User: An arginine stands out among the acidic and nonpolar residues of this site on the Impact N-terminal domain-containing protein from Rhodobacterales. What suits a nanobody here?

Target: MRQLTGIVSDRGSKYAVSGGPAASREEVDAFLKDLKRDKKFAKATHNTWAVLLPDGTPLKGDDGEAGAGMVIVRMLERAELTGQLIVVTRWYGGKHLGGDRFRHVQTCVSEWLDSFAD

Starting nanobody: QVQLVESGGGVVQPGRSLRLSCAASGSNFRIQQMGWYRQAPGKQRELVASIEIINEEINYADSVKGRFTISRDNSKNTMYLQMNSLKPEDTAVYYCYAKVLFITADGLVETGSYWGQGTQVTVSS

Predicted starting complex, target first:
Amino acid sequence: MRQLTGIVSDRGSKYAVSGGPAASREEVDAFLKDLKRDKKFAKATHNTWAVLLPDGTPLKGDDGEAGAGMVIVRMLERAELTGQLIVVTRWYGGKHLGGDRFRHVQTCVSEWLDSFAD
Amino acid sequence: QVQLVESGGGVVQPGRSLRLSCAASGSNFRIQQMGWYRQAPGKQRELVASIEIINEEINYADSVKGRFTISRDNSKNTMYLQMNSLKPEDTAVYYCYAKVLFITADGLVETGSYWGQGTQVTVSS
């Protein structure tokens, strides 16, 4: 998995993004299990995730951040990026972020994609 | 490999319009960013306009804001630059640029950056 930490810190909330190959629900579950071997991620407030399966079918999980999985799905659809699971992790900092919580999800996904270089 | 082919350049009078097109072709790629750059004689290549696909962000150089509009046909790998109110200082070779992703057989992400050959735009009385 390719992982970026410390991407966003806002009003005490902290964000990370993790991503890698997954082509089935079984592979999603295995990826999430592997991610949560790190107790920081297991104890995170939200591990929001999405993937487009190779046939284009979306799978997602909000993990308590309502609507955030669909944000990731729509970004993956725009990129036509199939077979890559993206997990946006949030550690809640004690203050509500309102609409900025979705903007930070978008930033995490964009930064994950931008991290690839030749 | 990806190929970018520009079209729509030409010679026009000041105040007129041109529309540039950039078509991307190749196999098994996803466009992540597209843009237009230009290079005037004796100057460095400069950004004119760009689109980030995944976050739908559009950027313009200050010198073209309000006159140029970048757009993309989402059913085709084609990008456009509508250039209105052209000025002599817009004279340059205009290059299409794209950053793309490839997914390998092993499911790994690879990237590539590609340039077109350029199309000449000349604005003169």

Model: Nothing here is measured: the structures and all effects on binding are model predictions. The nanobody, numbered sequentially along its chain, meets that arginine, target Arg78, with CDR2. CDR1 reaches target Ala79 and Glu80, while CDR3 lies against target Leu81, Gln84 and Phe116.

User: What does Q32K/G107P do?

Model: It is predicted to impair binding severely. Binder Gln32 hydrogen-bonds to the backbone of target Ala79, and the binder's Gly107 backbone to target Gln84. Proline may distort the loop, but the variant cannot be placed reliably, and either substitution could be responsible.

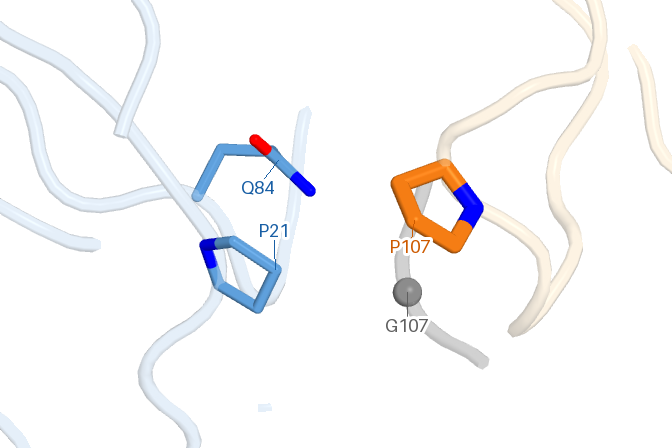
G107P is overlaid on the earlier pose near target Pro21 and Gln84, with the old residue gray, the new orange and the target's blue. Each close-up shows one of several predicted models, with close polar atoms joined by dashes; the discussion ignores those that don't recur across predictions.

User: And G107W alone?

Model: It is computed to be very unfavorable. No dependable pose replaces the one linking glycine to target Gln84, suggesting that this position needs glycine's small size or backbone freedom.

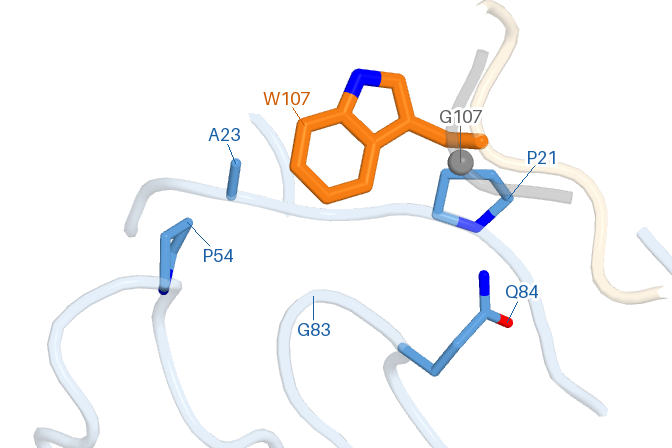
G107W is shown near target Pro21, Gly83 and Gln84.

User: What about V109S?

Model: Serine is expected to hurt badly. Binder Val109 rests against target Gln84 and Phe116, whereas the variant's placement is uncertain. A small polar side chain probably cannot replace that nonpolar packing.

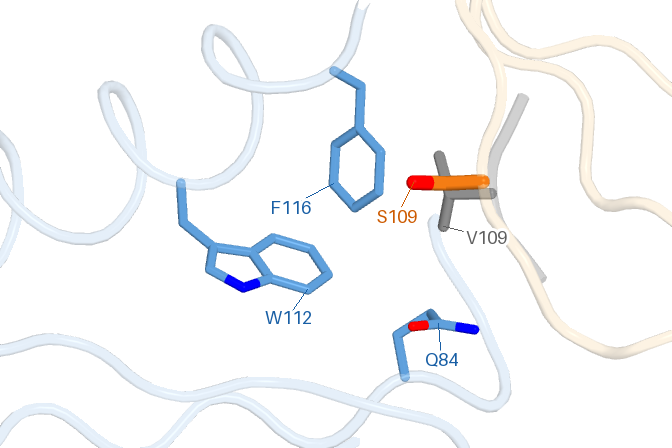
V109S is overlaid on the earlier pose beside target Gln84, Trp112 and Phe116.

User: How does R30A/I54L/G107N fare?

Model: This design is computed to be strongly unfavorable. Alanine cannot make binder Arg30's hydrogen bond to the target's Glu80 backbone, leucine reshapes the side chain facing target Met75, Ala79 and Leu113, and the glycine is replaced again. With no credible pose, the cause stays open.

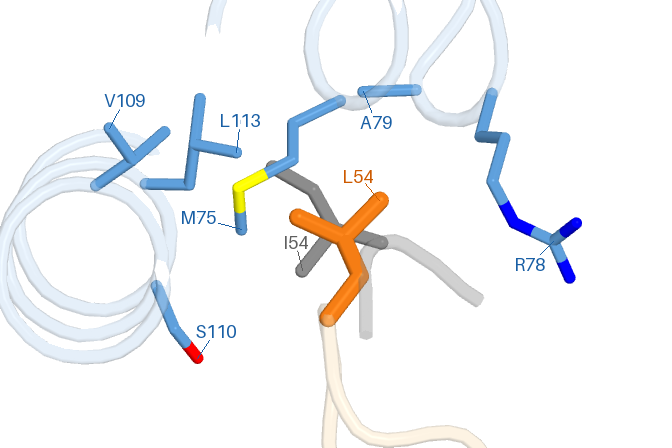
I54L is shown among target Met75, Arg78, Ala79 and Leu113.

User: And I54V/L108W/T111A?

Model: It is predicted to improve binding greatly, and replaces the start as the working design. Binder Val54 keeps isoleucine's contacts, including a backbone hydrogen bond to target Arg78. Tryptophan reaches target Pro21, where leucine had no lasting contact. Alanine gives up threonine's hydrogen bonds to target Asp118 but sits against target Phe116 and Ala117.

The pose also shifts, bringing binder Arg30 against target Ala79 and letting binder Lys99 bond to the target's Asp114 backbone. Better nonpolar fit may explain the gain, though no substitution can be credited alone.

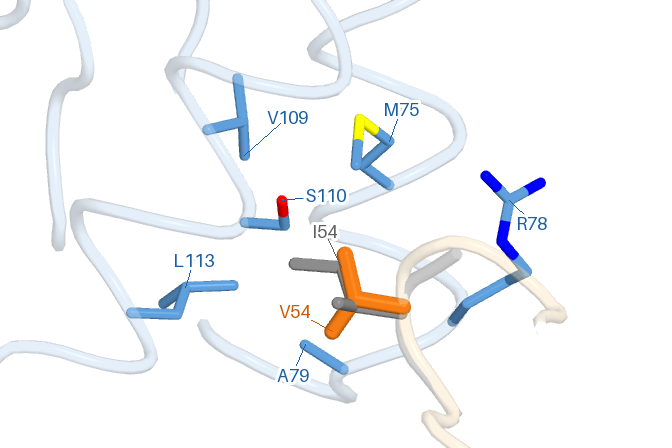
I54V is shown among target Met75, Arg78, Ala79 and Leu113.

User: From there, what does V54L/A105P do?

Model: The pair is expected to hurt considerably. Leucine keeps valine's contacts, and binder position 105 has no stable contact either way. Binder Gln32 gains a hydrogen bond to target Asp114, but binder Arg30 leaves target Ala79, and binder Lys99 loses its bonds to the target backbone. Either substitution might be nudging the loops.

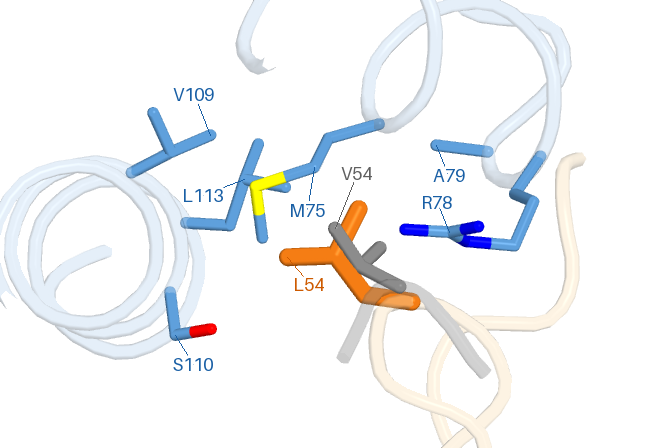
V54L is shown beside target Met75, Ala79 and Leu113.

User: What about E52D/E110V?

Model: It is computed to be favorable and becomes the working design. Binder Val110 leans on target Asp118, where glutamate made no steady contact; binder position 52 makes none before or after. Removing a negative charge near an acidic residue may help, even though binder Arg30 leaves target Ala79 and binder Lys99 loses its bonds to the target backbone here too.

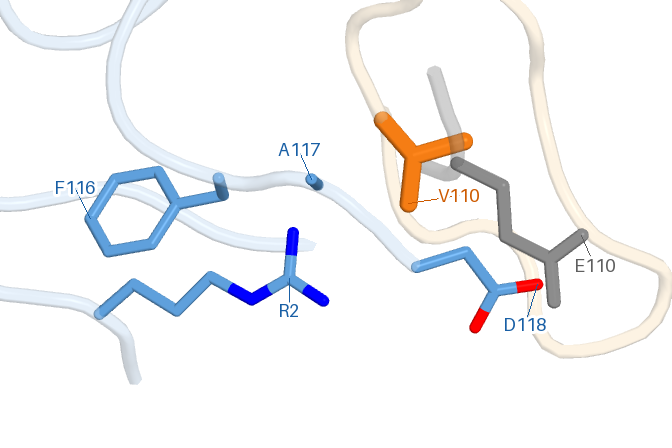
E110V is shown near target Arg2, Phe116, Ala117 and Asp118.

User: And Q32Y?

Model: Tyrosine is predicted to impair binding sharply. Binder Gln32 touches target Ala79 and bonds to its backbone, while tyrosine bonds to target Asp114 instead. New contacts elsewhere, including binder Ile53 with target Arg78, apparently do not make up for that lost anchor.

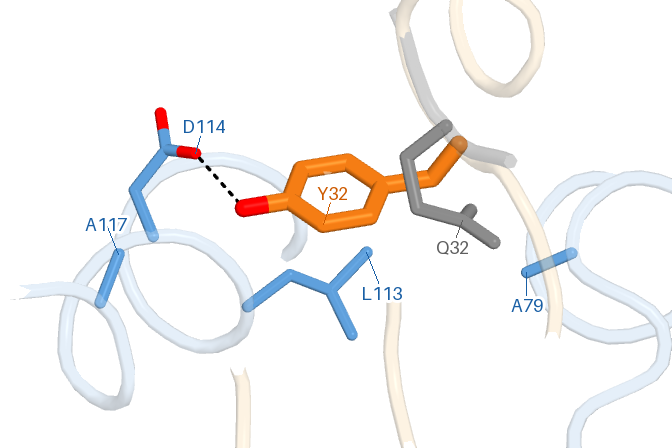
Q32Y is shown with target Ala79, Leu113 and Asp114.

User: How does N55S/E56D/W108Y fare?

Model: It is expected to hurt. Serine loses asparagine's faint contacts. Aspartate keeps the salt bridge to target Arg78 but loses glutamate's packing against it. Tyrosine covers only target Pro21, whereas tryptophan in the working design also reaches target Met1, Arg2 and Gly20. Binder Asp52 also nears the like charge of target Asp114. Smaller side chains plausibly bury too little surface, despite new hydrogen bonds elsewhere.

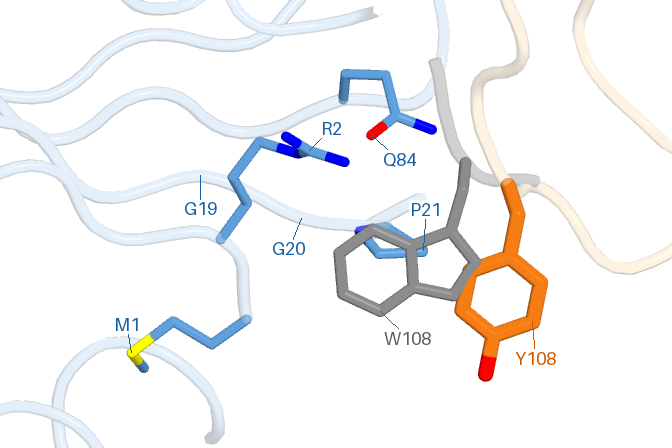
W108Y is shown near target Met1, Arg2, Gly20 and Pro21.

User: What does V54I/V110D do?

Model: This is computed to be highly unfavorable. The binder's valines touch target Met75, Ala79 and Asp118, but the variant has no trustworthy pose. Since the starting design accommodates isoleucine, repulsion between the new aspartate and target Asp118 is a reasonable but unproven suspect.

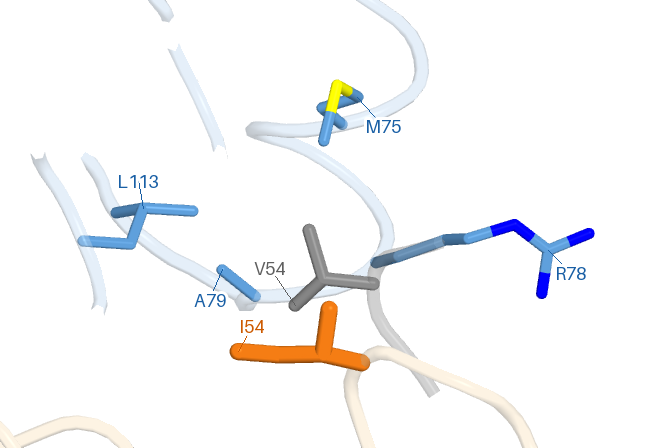
V54I is shown among target Met75, Arg78, Ala79 and Leu113.

User: And K99H/G107L/V109Y?

Model: Together they are predicted to impair binding heavily. In the working design, binder Lys99 forms a salt bridge with target Asp114, binder Gly107 bonds to target Gln84, and binder Val109 nestles against target Leu81, Gln84 and Trp112. Lost charge or added bulk could explain why no clear pose emerges.

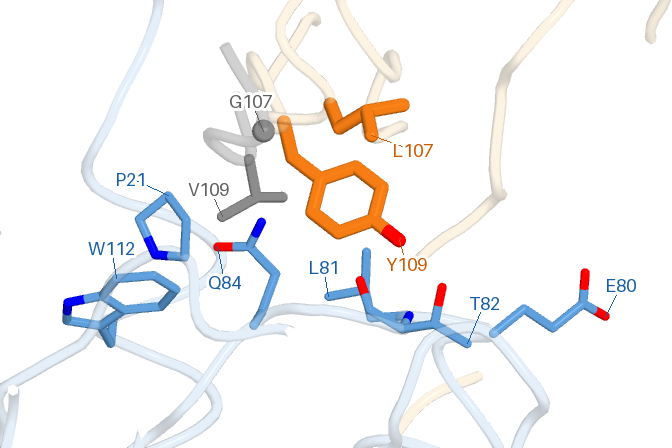
V109Y and G107L are overlaid on the earlier pose near target Pro21, Leu81, Gln84 and Trp112.

User: What about V109Y/A111M?

Model: It is expected to hurt a great deal. Tyrosine trades target Trp112 for Phe116 and bonds to the target's Thr82 backbone, while methionine spreads over target Leu113, Phe116 and Ala117. However, binder Ile103 leaves target Leu81, and binder Gly107 loses target Gln84. The larger side chains seem to displace the rest of CDR3.

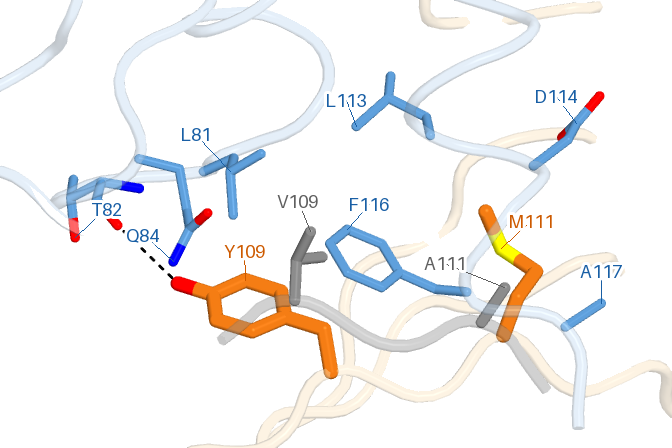
V109Y and A111M are shown with target Leu81, Thr82, Gln84, Leu113 and Phe116.

User: How does I53W/V54R/E56N fare?

Model: The combination is computed to be very unfavorable. Tryptophan adds bulk where isoleucine grazes target Arg78, arginine brings charge to the nonpolar patch at target Met75 and Ala79, and asparagine cannot form glutamate's salt bridge to target Arg78. Any could matter, as the variant's position is unresolved.

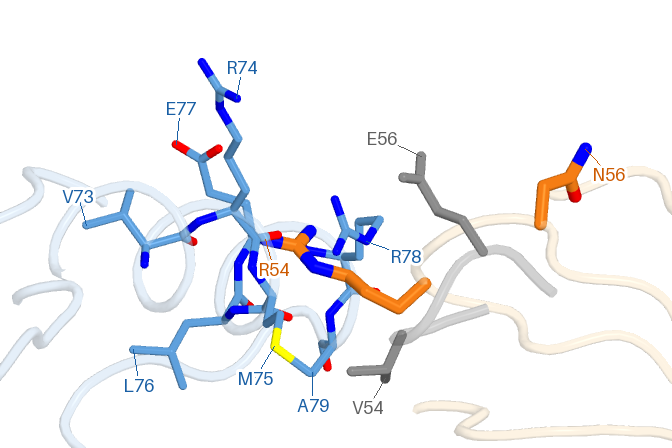
V54R and E56N are overlaid on the earlier pose beside target Met75, Arg78 and Ala79.

User: And R30H/Q32F/L101V?

Model: This design is predicted to impair binding greatly. Histidine still engages target Glu80, but phenylalanine abandons target Ala79 for Leu113 and Asp114, and valine only brushes target Leu113, where leucine packed. The lost bond to the Ala79 backbone echoes Q32Y and may contribute.

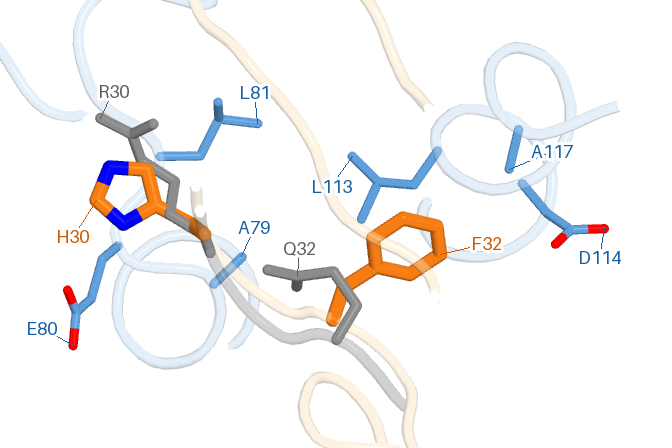
R30H and Q32F are shown near target Ala79, Glu80, Leu113 and Asp114.

User: What does N55R do?

Model: Arginine is expected to help, and is carried forward. Binder Asn55 merely skims target Met75, Gln106 and Ser110. Arginine lies against target Ser110, hydrogen-bonds to it, and forms salt bridges with target Glu111 and Asp114. Binder Gln33 and Lys99 also gain hydrogen bonds to that aspartate. A long, positive side chain appears to suit this acidic helix, despite binder Asp52 now sitting close by.

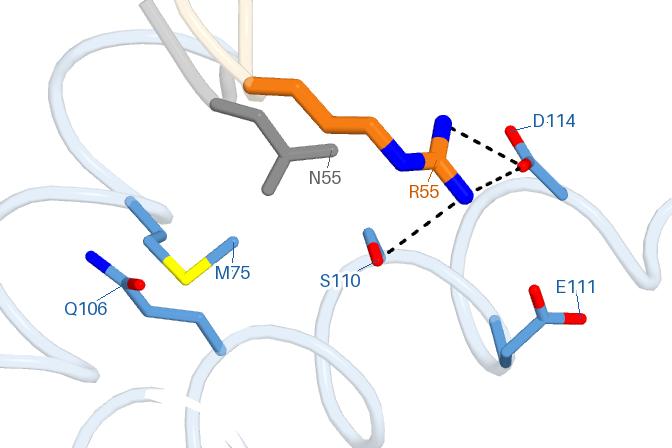
N55R is shown beside target Ser110, Glu111 and Asp114.

User: Which design is best overall?

Model: The one carrying E52D/I54V/N55R/L108W/E110V/T111A, which together are predicted to improve binding greatly over the start.

Final nanobody: QVQLVESGGGVVQPGRSLRLSCAASGSNFRIQQMGWYRQAPGKQRELVASIDIVREEINYADSVKGRFTISRDNSKNTMYLQMNSLKPEDTAVYYCYAKVLFITADGWVVAGSYWGQGTQVTVSS

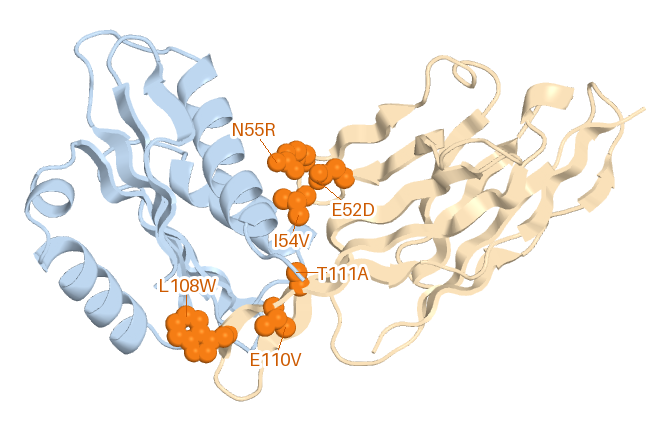
The final complex shows the target in pale blue and the binder in pale orange, with side chains that differ from the start as orange spheres.

User: What does this target want from a binder?

Model: The predictions favor compact nonpolar residues flanked by long, complementary charges. Binder Val54 fits target Met75, Ala79 and Leu113, with binder Arg55 facing target Glu111 and Asp114, and binder Glu56 facing target Arg78. In CDR1, Arg30 and Gln32 donate hydrogen bonds to the target backbone. In CDR3, they favor Gly107 beside target Gln84, a broad Trp108 on target Pro21, and small Val109 and Ala111 around target Phe116.

The evidence is clearest at binder positions 32, 55, 107 and 109, each changed alone. The predictions argue against an aromatic at 32, bulk at 107 and serine at 109, and less directly against leucine or arginine at 54, tyrosine at 109 and an acid at 110. Added contacts look unhelpful when they displace the binder's Gln32 or Gly107 anchors.